Mutating a nanobody against endoribonuclease YbeY

The target was endoribonuclease YbeY from Candidatus Uhrbacteria.

Target sequence: MLKADWSNSPLSEKSQMEILREVSLILKIKKDLLVSLAFVSPAIIKKLNGNYRGKDKVTDVLSFPFINVDNLVGEVLVCLEQAKKQAEEFQHSLEEEITILLVHGLIHLFGFDHLKKLEAEKMFALQKKVLKKLDIDWEIPEAG

Starting nanobody, numbered sequentially rather than by an antibody scheme: EVQLVESGGGLVQAGGSLRLSCVASGIDIEDDFMAWYRQPPGNERDWVATIDGDEIDYADSVKGRFTVSRDNAKNTLYLQMNSLEPEDTATYYCWDISYAIWGQGTLVTVSS

Here is the predicted structure of the unmutated complex.
Amino acid sequence: MLKADWSNSPLSEKSQMEILREVSLILKIKKDLLVSLAFVSPAIIKKLNGNYRGKDKVTDVLSFPFINVDNLVGEVLVCLEQAKKQAEEFQHSLEEEITILLVHGLIHLFGFDHLKKLEAEKMFALQKKVLKKLDIDWEIPEAG
Amino acid sequence: EVQLVESGGGLVQAGGSLRLSCVASGIDIEDDFMAWYRQPPGNERDWVATIDGDEIDYADSVKGRFTVSRDNAKNTLYLQMNSLEPEDTATYYCWDISYAIWGQGTLVTVSS
């Protein structure tokens, strides 16, 4: 079961637990694993995106996987302000957008990537299955 | 102690074949969500293949040349690599997603 250390989360405890439960089920998690989940400012996430990905701009979510650090899998950072903008743009609730970003970030911690087409198809299929269990009808982004 | 140990790497000429093994101890890998990754020299880890129970997916760059299989009796995941190319040169890692544990890797070098 995934367990999380939450920082500055706007989600209810029920929503937090449901997200972790459904990700745990789709990934067949068989051990208590810890993730760090934090909501950060645009300035913080822009700085981190520049330092670690070489992109000096705000992004919606960053994932930092750890390799064989006891039961600690890694860290997911969500930019709440960017999530608010995207919720308005895509015309769904802030809670739905945050959930989409968290599920994306969590799946990414387990080594999935979307930089290449077939990797993206696998990752997005897992993401869509989780989001459907959370009652979110999510459309897989087109590659272009 | 829980660990994954990869073996079977080495030096091979282009067009050759290798079979990699990932032997698990301290856990039972039957039906686990597992993957093969590779890290080319000086580059980031790159997805090769995923196995989830009996469902197997491959990266485009290896599809048709690489085959994943799992032997539950030996607690071992395999990667059969055929028609190897110099671009396949990398350290290959076994990843058990269900337990969040990586192996230490085995080096494959493909010479032209």

All structures and outcomes here came from computed predictions, not from measurements.

The first trial changed the nanobody's Ala100 to Val in CDR3, where the alanine rested against target Leu33. In simulations of the complex, the variant bound far less favorably than the reference, the best design so far and at this point the starting one. Valine reached target Phe110 as well, but the nanobody's Tyr37 and Trp102 lost their packing with target Gly111 and Ile67. The branched side chain probably needed more room than was available and displaced its surroundings.

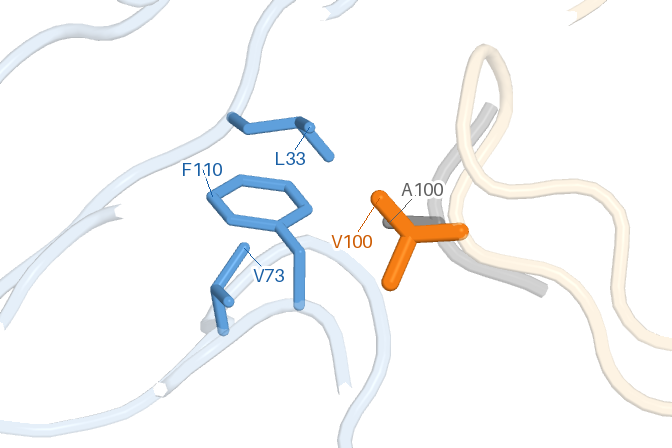
Ala100 to Val near target Leu33, Val73 and Phe110, with the old side chain gray, the new one orange and target residues blue. The close-ups each come from a single predicted structure, whose polar contacts are dashed; the text goes by what most predictions agree on, which may be fewer bonds.

Next came Ser98 to Glu, also in CDR3. The serine hydrogen-bonded to the backbone of target Lys28 and lay against target Lys30, with which it shared a backbone hydrogen bond. The modeled complex suggested that the mutation greatly loosened binding. Glutamate formed a salt bridge with Lys30, but the bond to the Lys28 backbone disappeared, as did the one from the nanobody's Asp31. A new charge pair apparently could not replace a short hydroxyl fitted to the target's main chain.

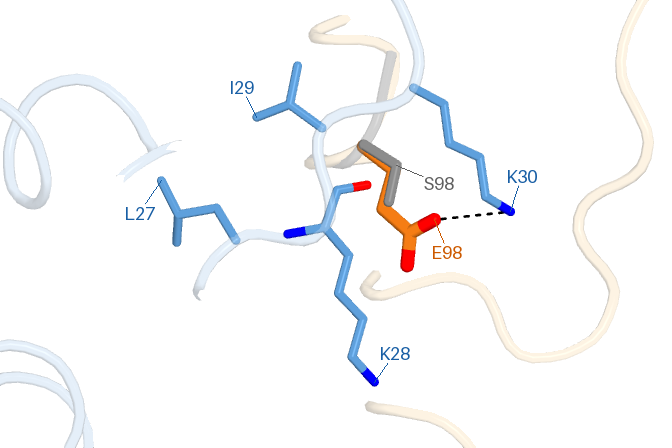
Ser98 to Glu beside target Leu27, Lys28, Ile29 and Lys30.

The third trial combined Asp31 to Gly, Asp52 to Glu, Tyr99 to Leu and Ile101 to Lys. On the target, Asp31 had bonded through its backbone to Lys28, Asp52 had paired with that lysine, Tyr99 had covered Lys30 and Lys31, and Ile101 had grazed Asn68. Per the model, affinity probably stayed about the same, so the reference was kept. Gly31 only brushed Lys28, Glu52 switched to target Lys122, Leu99 kept the tyrosine's partners, and Lys101 leaned on Asn68. Gains and losses may have canceled.

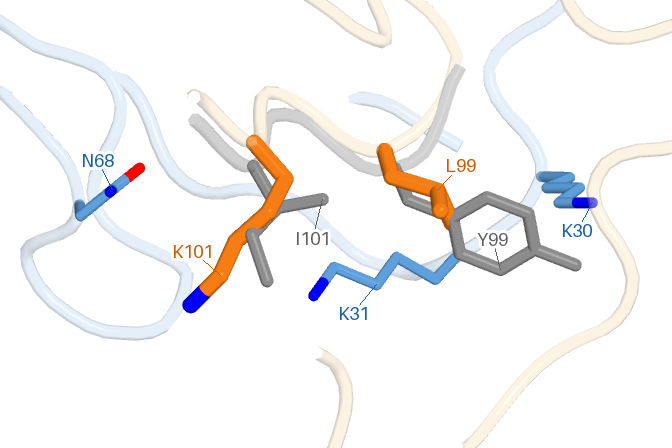
Tyr99 to Leu and Ile101 to Lys, with target Lys30, Lys31 and Asn68.

Another set was Asp52 to Tyr, Ser98 to Ile, Tyr99 to Trp and Ile101 to Arg. These replaced the salt bridge and backbone bond to target Lys28, the ring over Lys30 and Lys31, and the light touch on Asn68. Set against the reference, the variant's predicted binding was far inferior. It could not be placed reliably on the target. Losing the Ser98 hydroxyl may have contributed, but no mutation could be singled out.

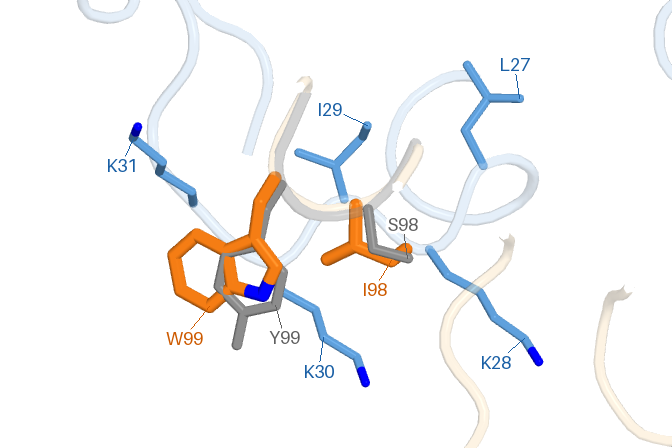
Ser98 to Ile and Tyr99 to Trp, laid onto the earlier design's pose, near target Leu27 through Lys31.

The fifth trial returned to the alanine beside target Leu33, with Ala100 to Thr. In simulations, this variant bound much less favorably than the reference. Like valine, threonine reached target Phe110 while the nanobody's Tyr37 and Trp102 lost packing, and here its Tyr99 also left target Lys31. Since a polar and a nonpolar residue of similar shape fared alike, branched bulk was the likely problem.

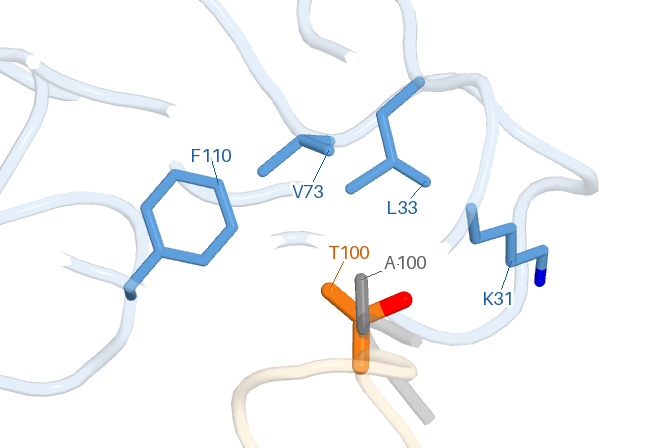
Ala100 to Thr among target Lys31, Leu33, Val73 and Phe110.

Asp52 to Asn, in CDR2, altered the residue that formed a salt bridge with target Lys28. The modeled complex suggested tighter binding, and this variant became the reference. Asparagine hydrogen-bonded to Lys28 and also nestled against it. A neutral amide is generally easier to shield from water than a carboxylate, which may have allowed the closer fit.

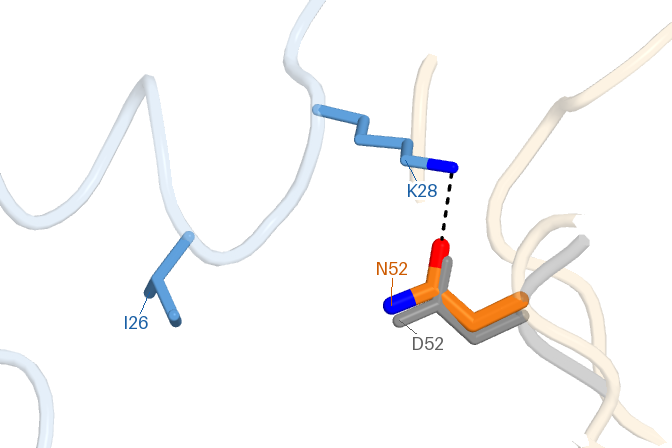
Asp52 to Asn, with target Ile26 and Lys28.

Ile97 to Leu changed a CDR3 residue seated against target Leu27, Phe110 and Phe112. Per the model, it probably lowered affinity sharply. Leucine kept those partners, but the nanobody's Asn52 and Asp60 lost packing with target Lys28 and Leu118, and its Trp102 lost a backbone bond to Asn68. The hydrophobic patch seemed sensitive to shape, with a shifted branch point enough to disturb distant contacts.

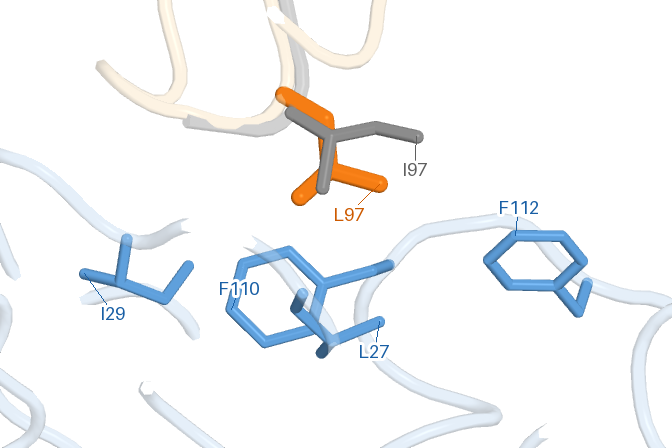
Ile97 to Leu against target Leu27, Ile29, Phe110 and Phe112.

Phe33 to Tyr added a hydroxyl to a CDR1 ring that touched target Leu27, Phe112 and Leu126. Compared with the reference, its predicted binding was essentially indistinguishable, and Phe33 stayed. Tyrosine held on to Leu27 alone, which hinted that an aromatic ring on that leucine mattered more than the other contacts.

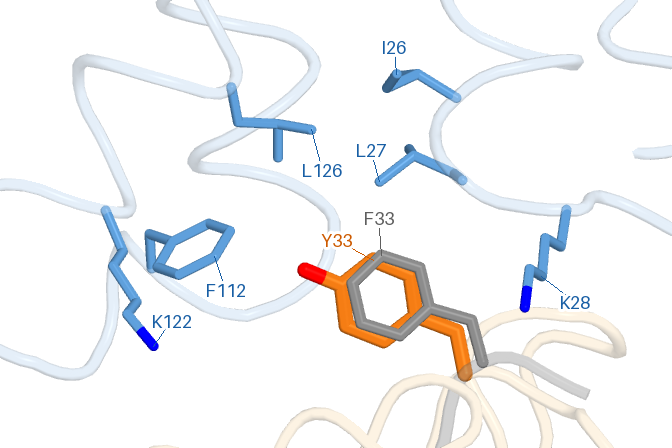
Phe33 to Tyr, with target Leu27, Phe112 and Leu126 among the surrounding residues.

The ninth trial made Asp32 to Thr, Gly53 to Lys, Asp57 to Thr and Ser98 to Asp. The aspartates had formed salt bridges with target Lys30 and Lys122, Gly53 had skimmed target Lys28, and Ser98 had bonded to its backbone. In simulations, the variant bound far less favorably, with no trustworthy arrangement of the complex. Removing salt bridges, putting a lysine near a lysine and replacing the serine were all plausible causes.

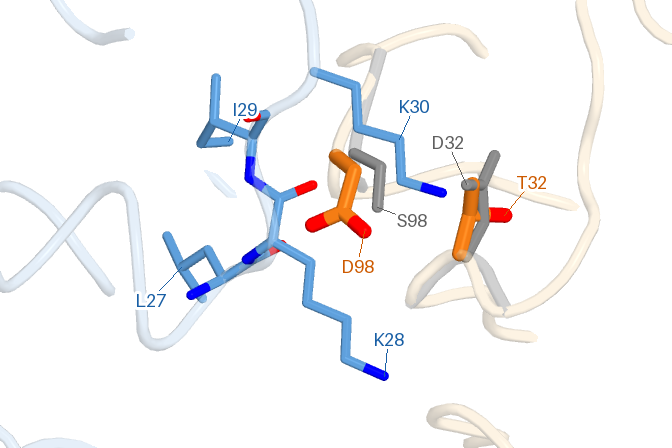
Ser98 to Asp and Asp32 to Thr, laid onto the earlier design's pose, beside target Leu27 through Lys30.

Phe33 to Glu put an acid in place of the ring contacting target Leu27, Phe112 and Leu126. The modeled complex suggested that this loosened binding. Glutamate gave up those contacts for a salt bridge with target Lys122, while the nanobody's Asp46 lost its bridge to target Lys116 and Asn52 drew back from Lys28. The charge pair probably did not repay the lost hydrophobic cover.

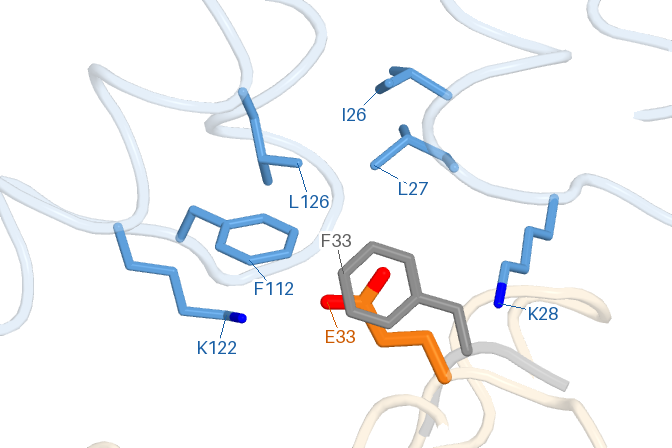
Phe33 to Glu, with target Leu27, Phe112, Lys122 and Leu126.

Ala59 to Leu enlarged a CDR2 residue that only grazed target Leu118. Per the model, affinity was probably about unchanged, and the mutation was not kept. Leucine found no consistent partner, so the position likely lay outside the working interface.

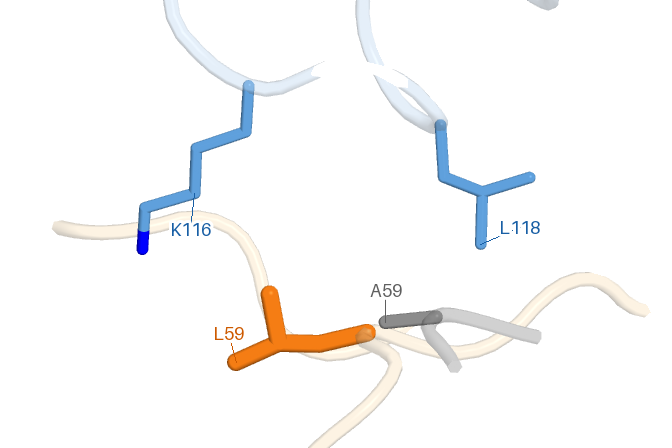
Ala59 to Leu, with target Lys116 and Leu118.

Phe33 to Val swapped the ring on target Leu27, Phe112 and Leu126 for a small hydrophobic group. Set against the reference, its predicted binding was inferior. Valine touched only target Lys28, which the nanobody's Asn52 no longer lay against. Taken with tyrosine and glutamate, this suggested that position 33 needed an aromatic ring's reach to Leu27, beyond mere hydrophobicity.

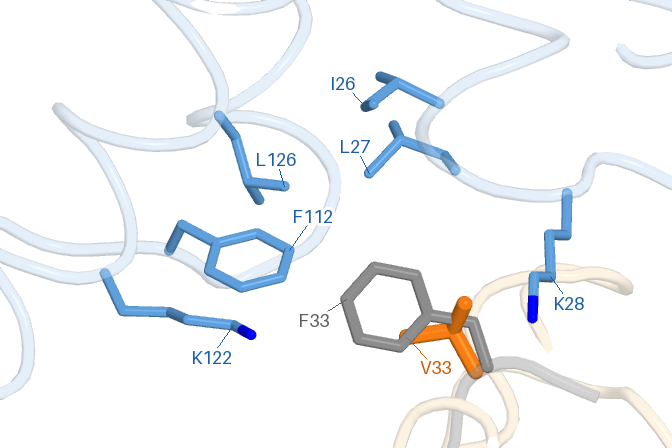
Phe33 to Val near target Leu27, Lys28, Phe112 and Leu126.

The next trial joined Asp32 to Glu, Asp57 to Glu, Ile97 to Gly and Ile101 to Thr. The aspartates had paired with target Lys30 and Lys122, Ile97 had filled the patch of Leu27, Phe110 and Phe112, and Ile101 had brushed Asn68. In simulations, the variant bound far less favorably and settled into no dependable position. Stripping away the Ile97 side chain was a natural suspect, given the leucine result, but it was not tested alone.

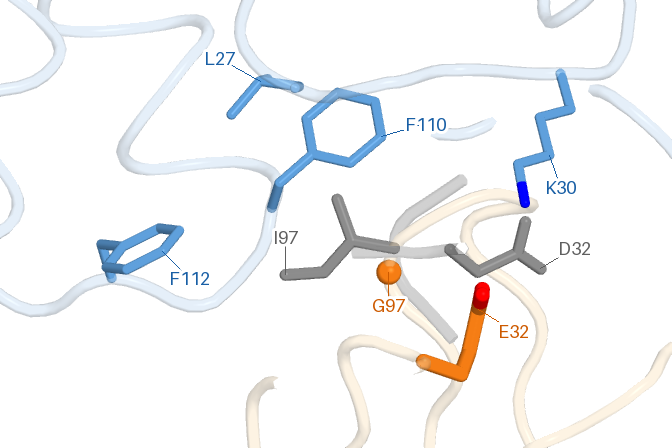
Ile97 to Gly and Asp32 to Glu, with target Leu27, Lys30, Phe110 and Phe112.

Ile101 to Phe changed the CDR3 residue that was just within reach of target Asn68. The modeled complex suggested that it tightened binding, and it joined Asn52 in the reference. The ring lay against Asn68, and its broad face may have covered this loop better than isoleucine could.

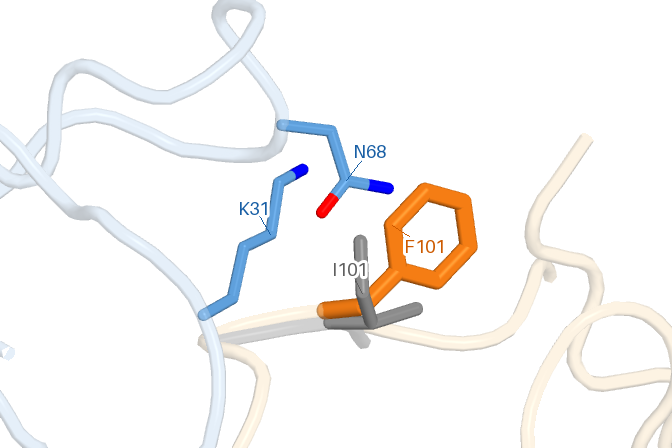
Ile101 to Phe, with target Lys31 and Asn68.

Tyr58 to Thr shortened a CDR2 residue in marginal contact with target Leu118. Per the model, it probably made little difference to affinity, and Tyr58 remained. Threonine's contact was just as faint, suggesting that the ring had contributed little.

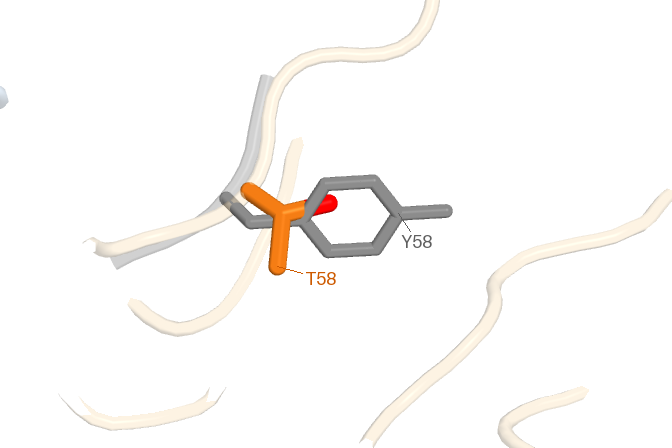
Tyr58 to Thr, with no target residue close enough to be drawn.

The sixteenth trial combined Glu30 to Lys, Asp31 to Tyr, Gly53 to Asp and Trp95 to Met. The nanobody's Glu30 and Asp31 had made backbone hydrogen bonds to target Lys30 and Lys28, respectively, and Gly53 had skimmed Lys28. Trp95 had rested on target Phe110 and bonded to its backbone. Set against the reference, the variant's predicted binding was superior, and all four mutations were carried forward.

The nanobody's new Lys30 had no lasting contact, Tyr31 kept the backbone bond, Asp53 formed a salt bridge with target Lys28, and Met95 still lay on Phe110. Framework Tyr37 took over the bond to the Phe110 backbone, giving up one to Gly111, and Trp47 gained target Phe112 and Lys122. Meanwhile Phe33 left Phe112, and the nanobody's Glu55 lost a bridge to Lys122. The Asp53 charge pair and repacking around the slimmer methionine could both have helped, but neither was isolated.

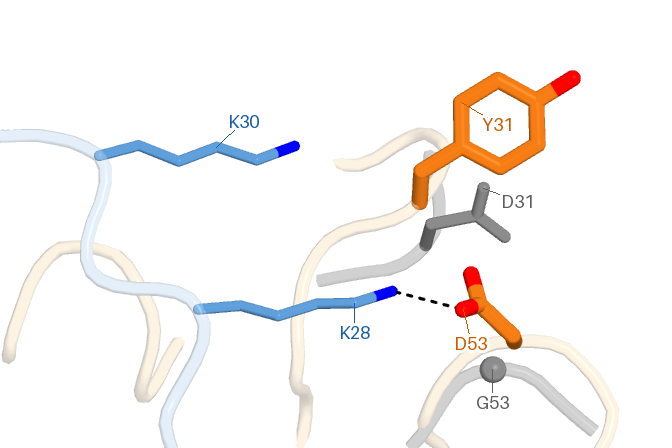
Asp31 to Tyr and Gly53 to Asp, with target Lys28 and Lys30.

Phe101 to Ile reversed the earlier mutation, removing the ring from target Asn68. In simulations, the variant bound about as favorably as the reference, so Phe101 was retained. Isoleucine again only grazed Asn68, and the nanobody's Ala100 lost contact with target Phe110. The contacts did not explain why the ring mattered less now; its benefit may have depended on the surrounding sequence.

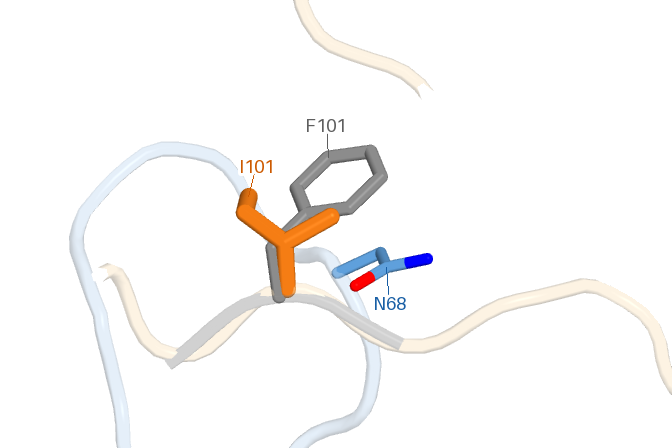
Phe101 to Ile beside target Asn68.

The best design overall carried Glu30 to Lys, Asp31 to Tyr, Asp52 to Asn, Gly53 to Asp, Trp95 to Met and Ile101 to Phe. It was predicted to bind far better than the start, with a confidently modeled interface.

Final sequence: EVQLVESGGGLVQAGGSLRLSCVASGIDIKYDFMAWYRQPPGNERDWVATINDDEIDYADSVKGRFTVSRDNAKNTLYLQMNSLEPEDTATYYCMDISYAFWGQGTLVTVSS

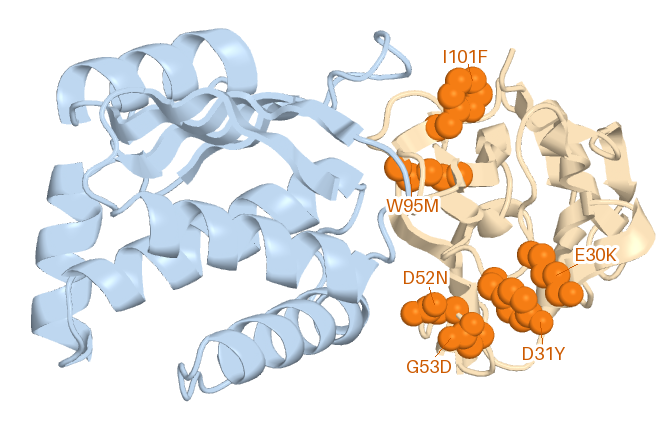
The whole final complex, with the target pale blue, the nanobody pale orange and side chains that differ from the start as orange spheres.

Overall, the predictions favored a closely fitted hydrophobic center on target Leu27, Phe110 and Phe112, supplied by the nanobody's Ile97, an aromatic ring at 33, Met95 and Trp47. They also favored small residues in CDR3: Ser98 to bond with the target's Lys28 backbone, and Ala100 to fit beside Leu33. Around that center, the preferred design met target Lys28 with neutral Asn52 and acidic Asp53, and target Lys30, Lys116, Lys122 and Lys129 with Asp32, Asp46, Asp57 and Glu55, though none of these acids was tested alone. Phe101 on target Asn68 was a less certain benefit, and positions 58 and 59 seemed to matter little. The changes to avoid were branched residues at 100, leucine at 97, a nonaromatic residue at 33, and trading the Ser98 hydroxyl for a salt bridge.